Engineer: The target is an HIT family protein from Euryarchaeota: MSCIFCRIVDGDLPSRTVYESSEALAFLDANPLTKGHTLVVPKDHYETVGDLPPEAAGAVFEAVSAVTPRVEAAVDADATTVAVNNGEAAGQEVPHTHVHVVPRFEGDGNGPIHRLFSARPSLSDAELDDIAAAIRDVEV

The starting binder is a nanobody, numbered sequentially along its chain: QVQLVESGGGLVQPGGRLRLSCAASGFTHPILLRQWYRQSPGTERELVAAIILLLNMTDYGDSVKGRFTISRDNAKTTVYLEMNSLKPEDTATYYCSALSRNTDYWGRGTQVTVSS

The predicted pose of the binder on its target:
């Protein structure tokens, strides 16, 4: 297994841990987007969010919920952006689920999720209804 | 094609110095980790040094701490291993490796022999 986050979880590689539970670990990003940028990972190896069993998904987001106010207070951030690059096409470079907790500061010049996308589809109400039904009907 | 090419090995006297190089090419995803490993006949491969790019850190095997230094060039395509105060126990084939995503890539190795 050549997963660098698994090596961090196992203690084989160092990290600046800020939160730990039985199923989740949070540690600082060493190449942060902003001061206090934190990563939250499941301790077990799951590549994408959809691979997480319910208990691990709960533990990861419980960790996210716990660390966001602490990160905000510690670096005097005004908010956080919480995001996941889920899958290679979305820019996931470490194939182990990790949630970014990125501190935001008033006037920092950075945009919301809507600024990540330059082209938007033009969808009718009927197309939206069809898409919603299709999503509900996928068998997992 | 992904390639890792080691160079700089050779025969050196105890107490001597040597510098190994590992050139990387053909990667389509970021390299997360660059390492040097070594292996002597009849032994397991052991970690010598690492640049952990994702963590912005370096690490060394206990037997080489203080004597060996890992670094990389400004273009960040070549990593080096500076070996000082060499001992006969450092005799081995030295391999460089790189981790990208979940795949480890390995060079073919370069021989270092420390003998009088």
């Amino acid at each position: 297994m050549s997963c660098i986050f698994c090596r961090i979880v196992d203690g084989d590689l160092p990290s600046r841990t800020v939160y730990e539970s039985s199923e989740a670990l949070a540690f600082l990003d060493a190449n942060p987007l902003t001061k206090g940028h934190t990563l939250v990972v499941p301790k077990d190896h799951y590549e994408t969010v959809g691979d997480l069993p319910p208990e691990a998904a709960g533990a990861v987001f419980e960790a996210v919920s716990a660390v966001t106010p602490r990160v905000e207070a510690a670096v005097d951030a005004d908010a956080t952006t919480v995001a996941v690059n889920n899958g290679e096409a979305a820019g996931q470079e470490v194939p182990h689920t990790h949630v970014h907790v990125v501190p935001r500061f008033e006037g920092d010049g950075n945009g919301p999720i809507h600024r990540l996308f330059s082209a938007r589809p033009s969808l009718s109400d009927a197309e939206l209804d069809d898409i919603a039904a299709a999503i509900r009907d996928v068998e997992v | 094609q992904v390639q890792l090419v080691e160079s700089g090995g050779g025969l050196v006297q105890p107490g001597g110095r040597l510098r190994l190089s590992c050139a990387a090419s053909g990667f389509t995803h970021p390299i997360l980790l660059r390492q040097w490993y070594r292996q002597s006949p009849g032994t397991e491969r052991e970690l010598v040094a690492a640049i952990i790019l994702l963590l912005n850190m370096t690490d060394y095997g206990d037997s080489v701490k203080g004597r060996f230094t890992i670094s990389r060039d400004n273009a960040k395509t070549t990593v080096y291993l500076e070996m000082n105060s060499l001992k006969p126990e450092d005799t081995a084939t030295y391999y460089c490796s790189a981790l990208s995503r979940n795949t480890d890539y390995w060079g073919r190795g370069t021989q270092v022999t420390v003998s009088s």

How does it sit?

Analyst: All structures and binding effects here are model predictions, not experimental findings. CDR1 and CDR3 meet the target's Glu88 and its Gln92 to Pro95 loop, where binder Arg101 forms a salt bridge with Glu88. CDR2 lays hydrophobic side chains against target Ile4, Phe5, Ile8, Leu13 and Pro14. CDR3 also reaches target Ser2 and Ile4.

Engineer: Would L55A/N56G/R101Y mature affinity?

Analyst: Yes, predicted affinity rises, and this candidate becomes the parent. In CDR3, Tyr101 trades arginine's salt bridge for packing on target Glu88, Glu93 and Pro95. In CDR2, Ala55 gives up target Ile8 but makes a backbone hydrogen bond to Arg16, while position 56 stays peripheral. Binder Asp104 also gains a salt bridge with target Arg7. No swap can take the credit alone.

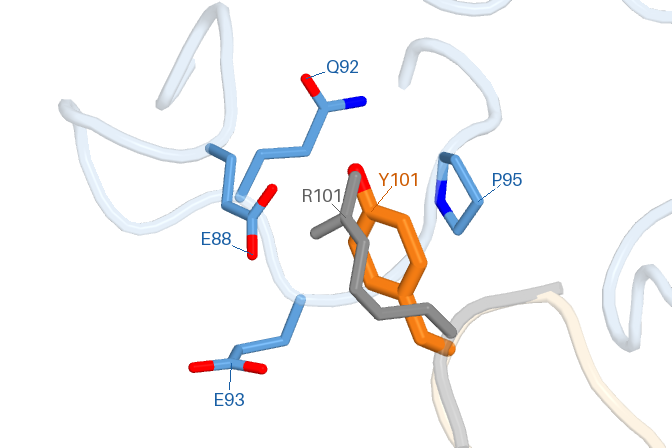
R101Y beside target Glu88, Glu93 and Pro95, with the old side chain gray, the new one orange and target residues blue. Dashes in these pictures mark polar contacts in a single prediction; the text goes by what most predictions agree on, which may be fewer bonds.

Engineer: Does L32V/L54I bind more tightly than the parent?

Analyst: No, about as tightly in the prediction, so the parent stays. The shorter Val32 in CDR1 keeps target Ile4 but loses Val94. Ile54 holds target Phe5 and exchanges Ile4 for Leu39. These hydrophobic contacts seem to tolerate modest reshaping.

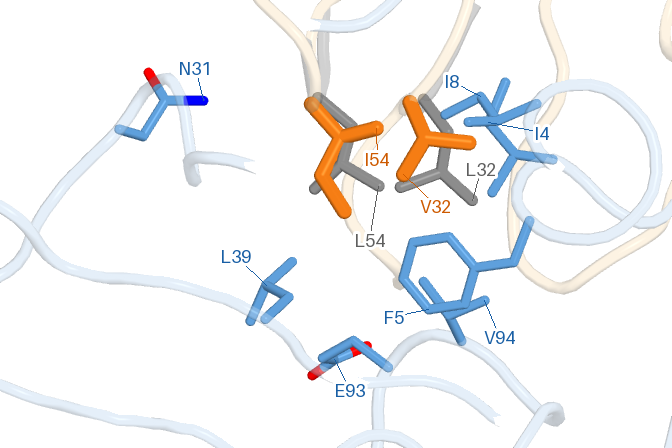
L54I and L32V near target Ile4, Phe5, Leu39 and Val94.

Engineer: Is I52L/L54K/D59F deleterious to binding?

Analyst: Yes, it is predicted to be. Lys54 loses leucine's packing on target Ile4 and Phe5 and its backbone bond to Ala30, plausibly because a charge suits that greasy patch poorly. Leu52 shifts from target Leu13 and Pro14 to Ile4. Phe59 adds packing on Leu13, evidently without making up the loss.

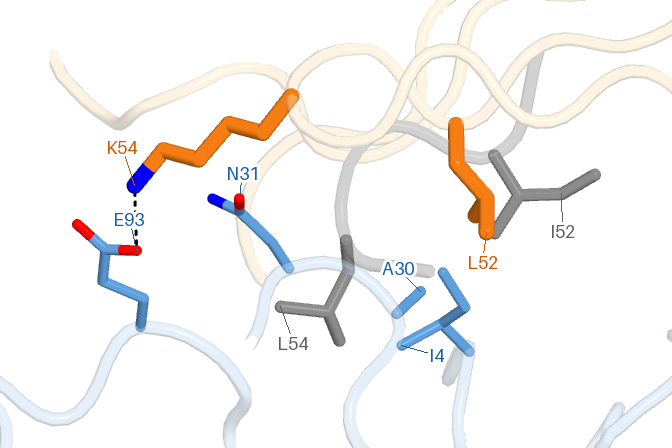
L54K and I52L near target Ile4, Ala30, Asn31 and Glu93, with the old binder laid onto the new pose.

Engineer: What does L33G/L99F/Y101I do to the bound state?

Analyst: The modelled complex is severely destabilised, with no reliable pose to read contacts from. In the parent, Leu33 rests on target Leu13 and Leu99 on Ser2 and Ile4. Glycine removes one side chain, phenylalanine may crowd the other site, and Ile101 lacks the ring that lay against target Pro95.

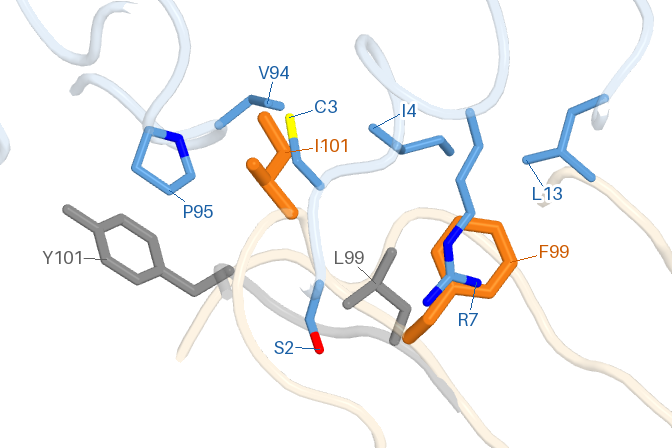
Y101I and L99F laid onto the parent's pose, near target Ser2, Ile4 and Pro95.

Engineer: If G56D/M57R/Y101R were the only difference from the parent, would binding stay the same?

Analyst: No, predicted binding drops sharply, and no convincing pose emerges. Met57 lay along target Pro14, Ser15 and Arg16, so arginine there could face a like charge. Asp56 also restricts a backbone that glycine left flexible. The starting design accommodated Arg101, so I suspect the CDR2 swaps contribute.

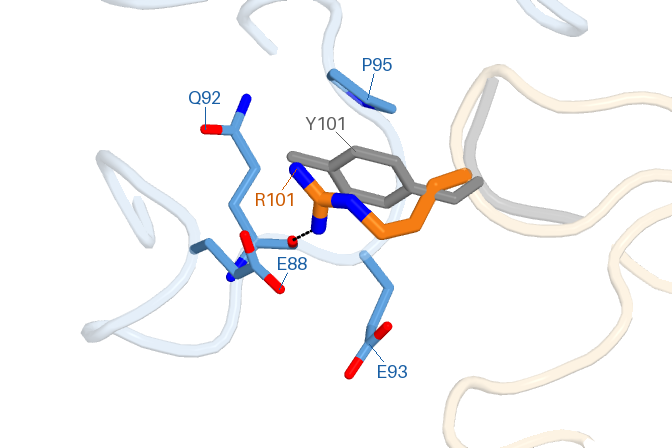
Y101R near target Glu88, Gln92, Glu93 and Pro95.

Engineer: How would P30S/L53Y change the interaction?

Analyst: It likely wouldn't, as predicted, and the parent is kept. Ser30 replaces proline's packing on target Glu93 with a backbone hydrogen bond. Position 53 goes from grazing target Ala30 and Asn31 to bonding with Asn31. That bond involves the backbone, which may explain why the larger side chain matters little.

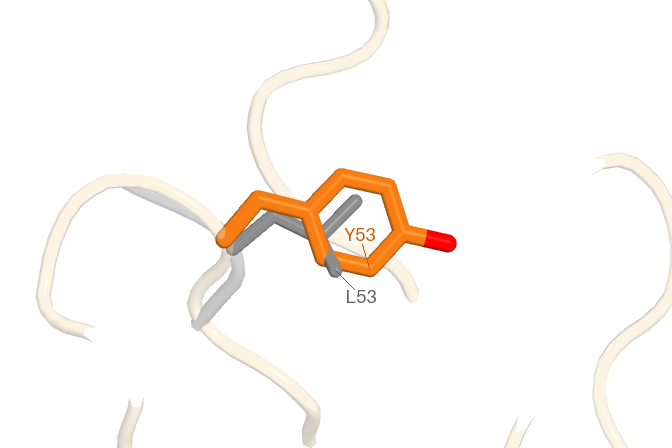
L53Y, with no target residue close enough to be drawn.

Engineer: Would L54W/L99I/Y101P count as affinity maturation?

Analyst: No, predicted affinity erodes badly, and the binder finds no dependable placement. Tryptophan may be too large for Leu54's spot against target Ile4 and Phe5. Ile99 brings branching close to the backbone, and Pro101 removes the aromatic ring while constraining CDR3. Any of these could be responsible.

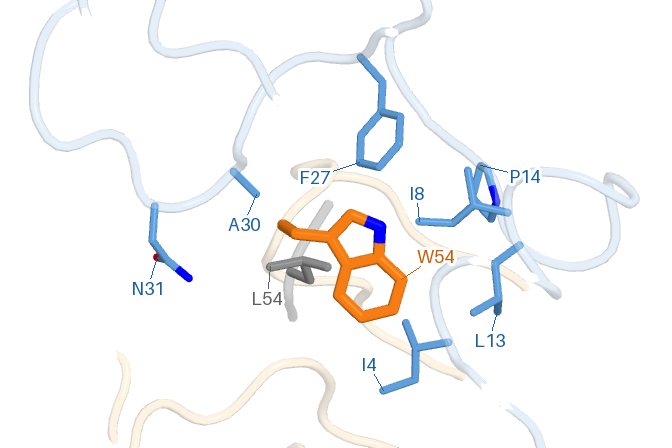
L54W among target Ile4, Ile8, Phe27 and Ala30.

Engineer: Does L54A/L99I/Y101W bind more tightly than the parent?

Analyst: No, far less tightly by prediction, again without a trustworthy pose. Alanine is probably too short to replace Leu54's packing on target Phe5. Trp101 remains aromatic but is bulkier than tyrosine. Since L99I is shared with the previous candidate, I cannot pin either loss on position 54 or 101.

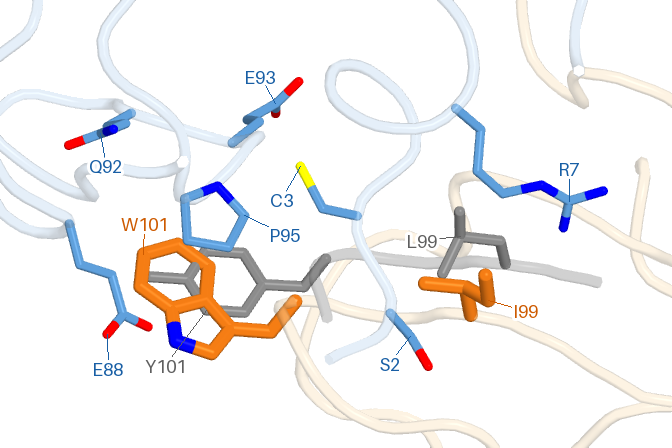
Y101W and L99I near target Ser2, Glu88, Glu93 and Pro95.

Engineer: Is G56N/N102D/D104E harmful to binding?

Analyst: Yes, the prediction is weaker binding. In CDR3, Glu104 keeps the salt bridge with target Arg7, but positions 102 and 104 both lose their hydrogen bonds to Ser2. That may loosen the hold on the target's N-terminus. Asn56, like glycine, only brushes the target.

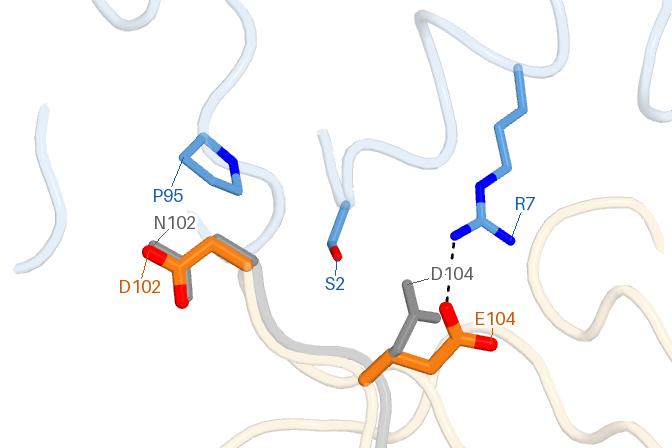
D104E and N102D near target Ser2, Arg7 and Pro95.

Engineer: How does P30T/I52K/L54H affect the bound state?

Analyst: It is strongly destabilised in the model, leaving no credible pose. Ile52 covered target Leu13 and Pro14, and Leu54 covered Ile4 and Phe5. Putting charged and polar groups on these hydrophobic surfaces seems a likelier cause than Thr30, since serine was tolerated there.

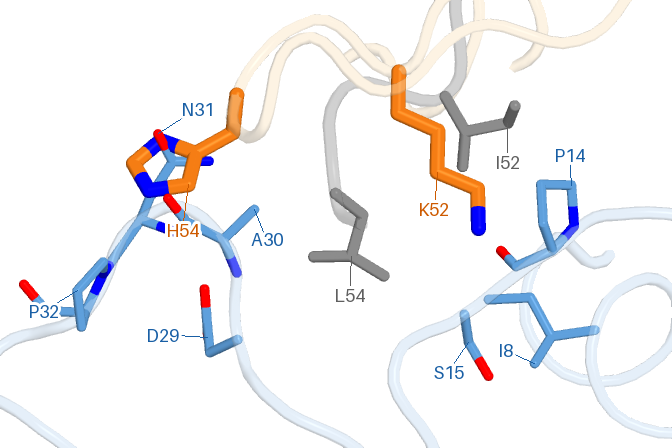
L54H and I52K laid onto the parent's pose, near target Ile8, Pro14, Ala30 and Asn31.

Engineer: With only D59H/N102D/D104Y changed, would binding remain the same?

Analyst: No, it is predicted to increase, making this the new parent. Tyr104 gives up the salt bridge but hydrogen bonds to target Arg7 and the Ser2 backbone, and packs on Met1. Tyrosine offers both a polar tip and a packing face, which seems to suit this mixed surface. His59 stays on target Pro14, and binder Gln35 gains a bond to Arg7. Asp102 hardly makes contact and also appeared in a weaker candidate, so it is the least likely contributor.

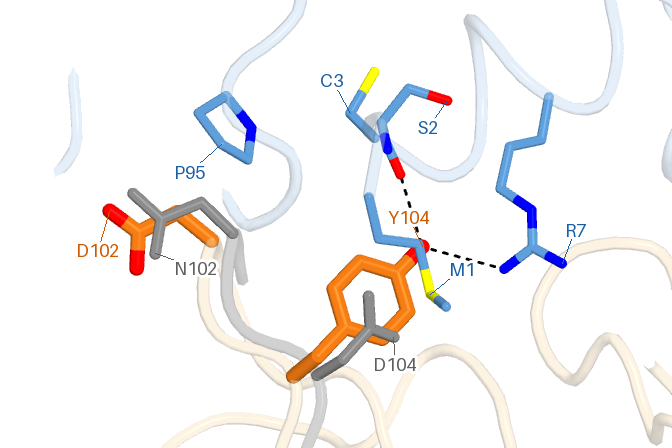
D104Y and N102D near target Met1, Ser2, Arg7 and Pro95.

Engineer: How would A55L/Y101R/Y104E alter the interaction?

Analyst: It is expected to weaken it. Leu55 adds packing on target Ile8 and Phe27, Arg101 forms salt bridges with Glu88 and Glu93, and Glu104 pairs with Arg7. Yet the rings' packing on target Pro95 and Met1 disappears, and binder Asp102 ends up near the like-charged target Glu47. Extra salt bridges apparently need not repay lost packing, perhaps because charges must shed water to pair.

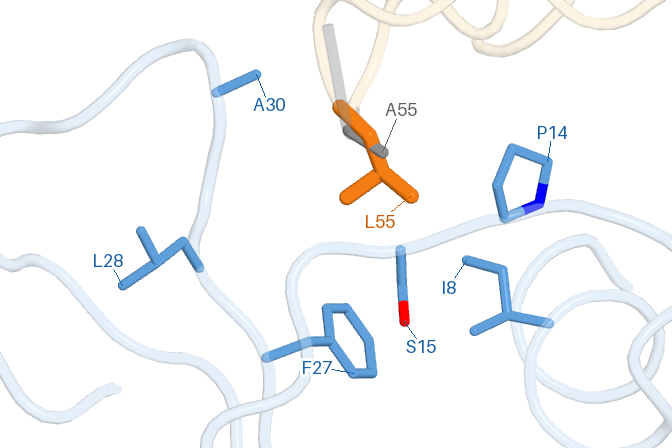
A55L near target Ile8, Ser15 and Phe27.

Engineer: Is H59D/Y101K/T103E an affinity-maturing change?

Analyst: No, computed affinity falls steeply. Lys101 pairs with target Glu88 but loses tyrosine's packing, and binder His29 loses its hold on Glu88 too. Asp59 still meets target Pro14, and position 103 makes no lasting contact either way. Disruption around Glu88 and Pro95 is the most visible explanation.

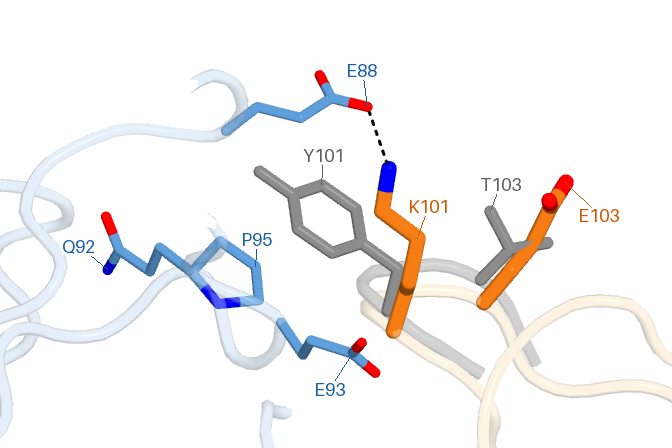
Y101K and T103E with target Glu88, Glu93 and Pro95.

Engineer: Does Y101L/D102W bind more tightly than the parent?

Analyst: No, it is predicted to bind much less tightly. Leu101 reaches only target Glu93. Trp102 takes over packing on Glu88 and Pro95, but binder His29 loses its hydrogen bonds to both glutamates. A ring next door apparently cannot stand in for Tyr101, and may displace CDR1.

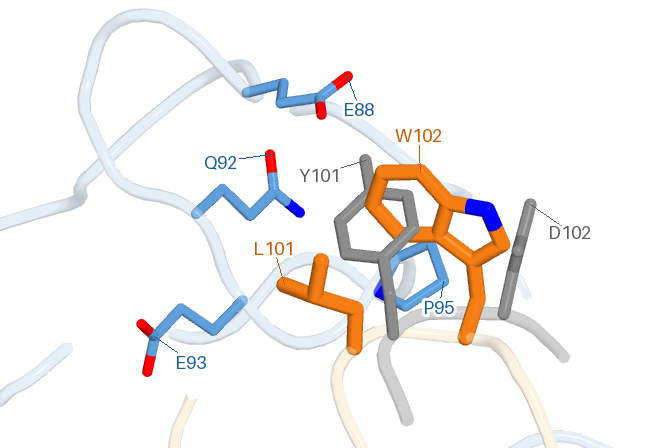
Y101L and D102W near target Glu88, Glu93 and Pro95.

Engineer: Is H29R/I52V deleterious?

Analyst: No, it is predicted to be advantageous, and it becomes the parent. In CDR1, Arg29 replaces histidine's hydrogen bonds and packing with a salt bridge to target Glu88. Tyr101 leaves Glu88 but stays on Glu93 and Pro95, so the charge pairing now coexists with the ring's packing, which may explain the gain. The smaller Val52 loses target Ile4 but keeps Leu13 and Pro14. Neither swap appears alone.

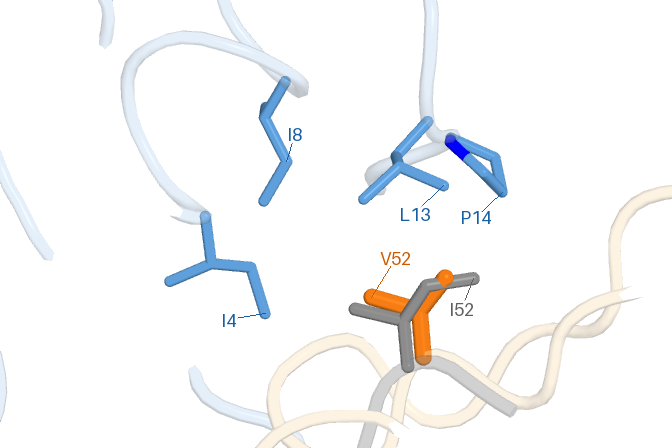
I52V near target Ile4, Leu13 and Pro14.

Engineer: What is the impact of A55Q/M57W/Y101M on the bound state?

Analyst: The predicted complex is greatly destabilised, and its pose is too uncertain to interpret. Gln55 and Trp57 add bulk where CDR2 runs along target Pro14 to Arg16, though leucine did fit at 55. Met101 removes the ring from target Glu93 and Pro95. I cannot separate their effects.

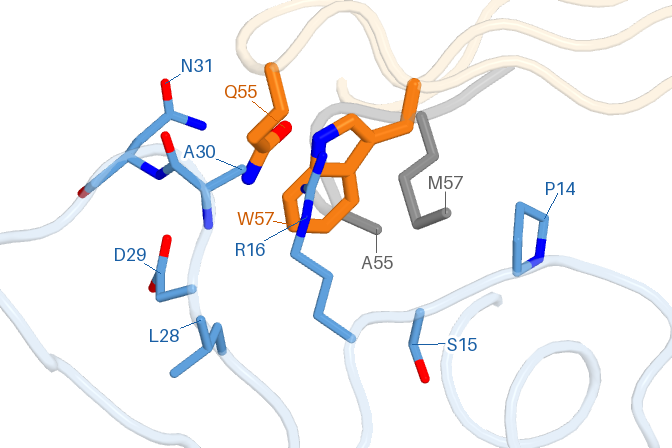
M57W and A55Q laid onto the parent's pose, near target Pro14, Ser15 and Arg16.

Engineer: Which design comes out best overall?

Analyst: The one carrying H29R/I52V/L55A/N56G/D59H/R101Y/N102D/D104Y. It has a confidently modelled interface and is predicted to bind far better than the start. Its sequence is: QVQLVESGGGLVQPGGRLRLSCAASGFTRPILLRQWYRQSPGTERELVAAIVLLAGMTHYGDSVKGRFTISRDNAKTTVYLEMNSLKPEDTATYYCSALSYDTYYWGRGTQVTVSS

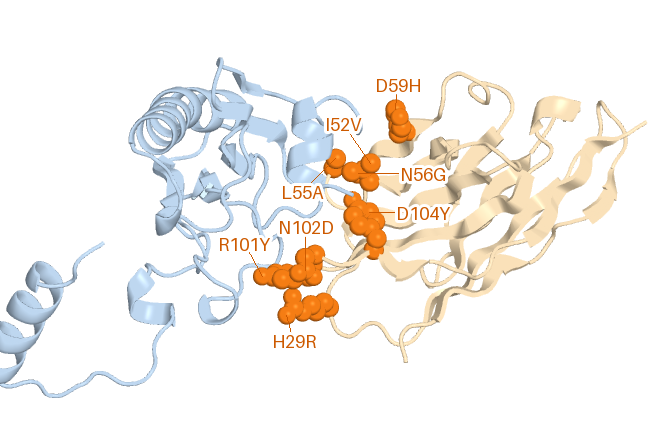
The whole final complex, with the target pale blue, the binder pale orange and side chains that differ from the start as orange spheres.

Engineer: What does this target want from a binder?

Analyst: The predictions favor medium or small branched aliphatic side chains on its hydrophobic face: leucine or isoleucine at binder position 54 against target Phe5, valine or isoleucine at 52 against Leu13 and Pro14, and leucines kept at 33 and 99. Met57 follows target Pro14 to Arg16, with backbone bonds from binder positions 54 and 55 securing CDR2.

On either side, they favor binder Tyr101 on target Glu93 and Pro95, Arg29 paired with Glu88, and Tyr104 spanning Met1, Ser2 and Arg7. Binder positions 30, 32 and 53 allow some variation.

They argue against polar groups at 52 or 54, large size changes at 54, added bulk at 57, and trading either tyrosine for a salt bridge. Every candidate that removed Tyr101 fared worse, but swaps always came in groups, so each of these preferences is an inference.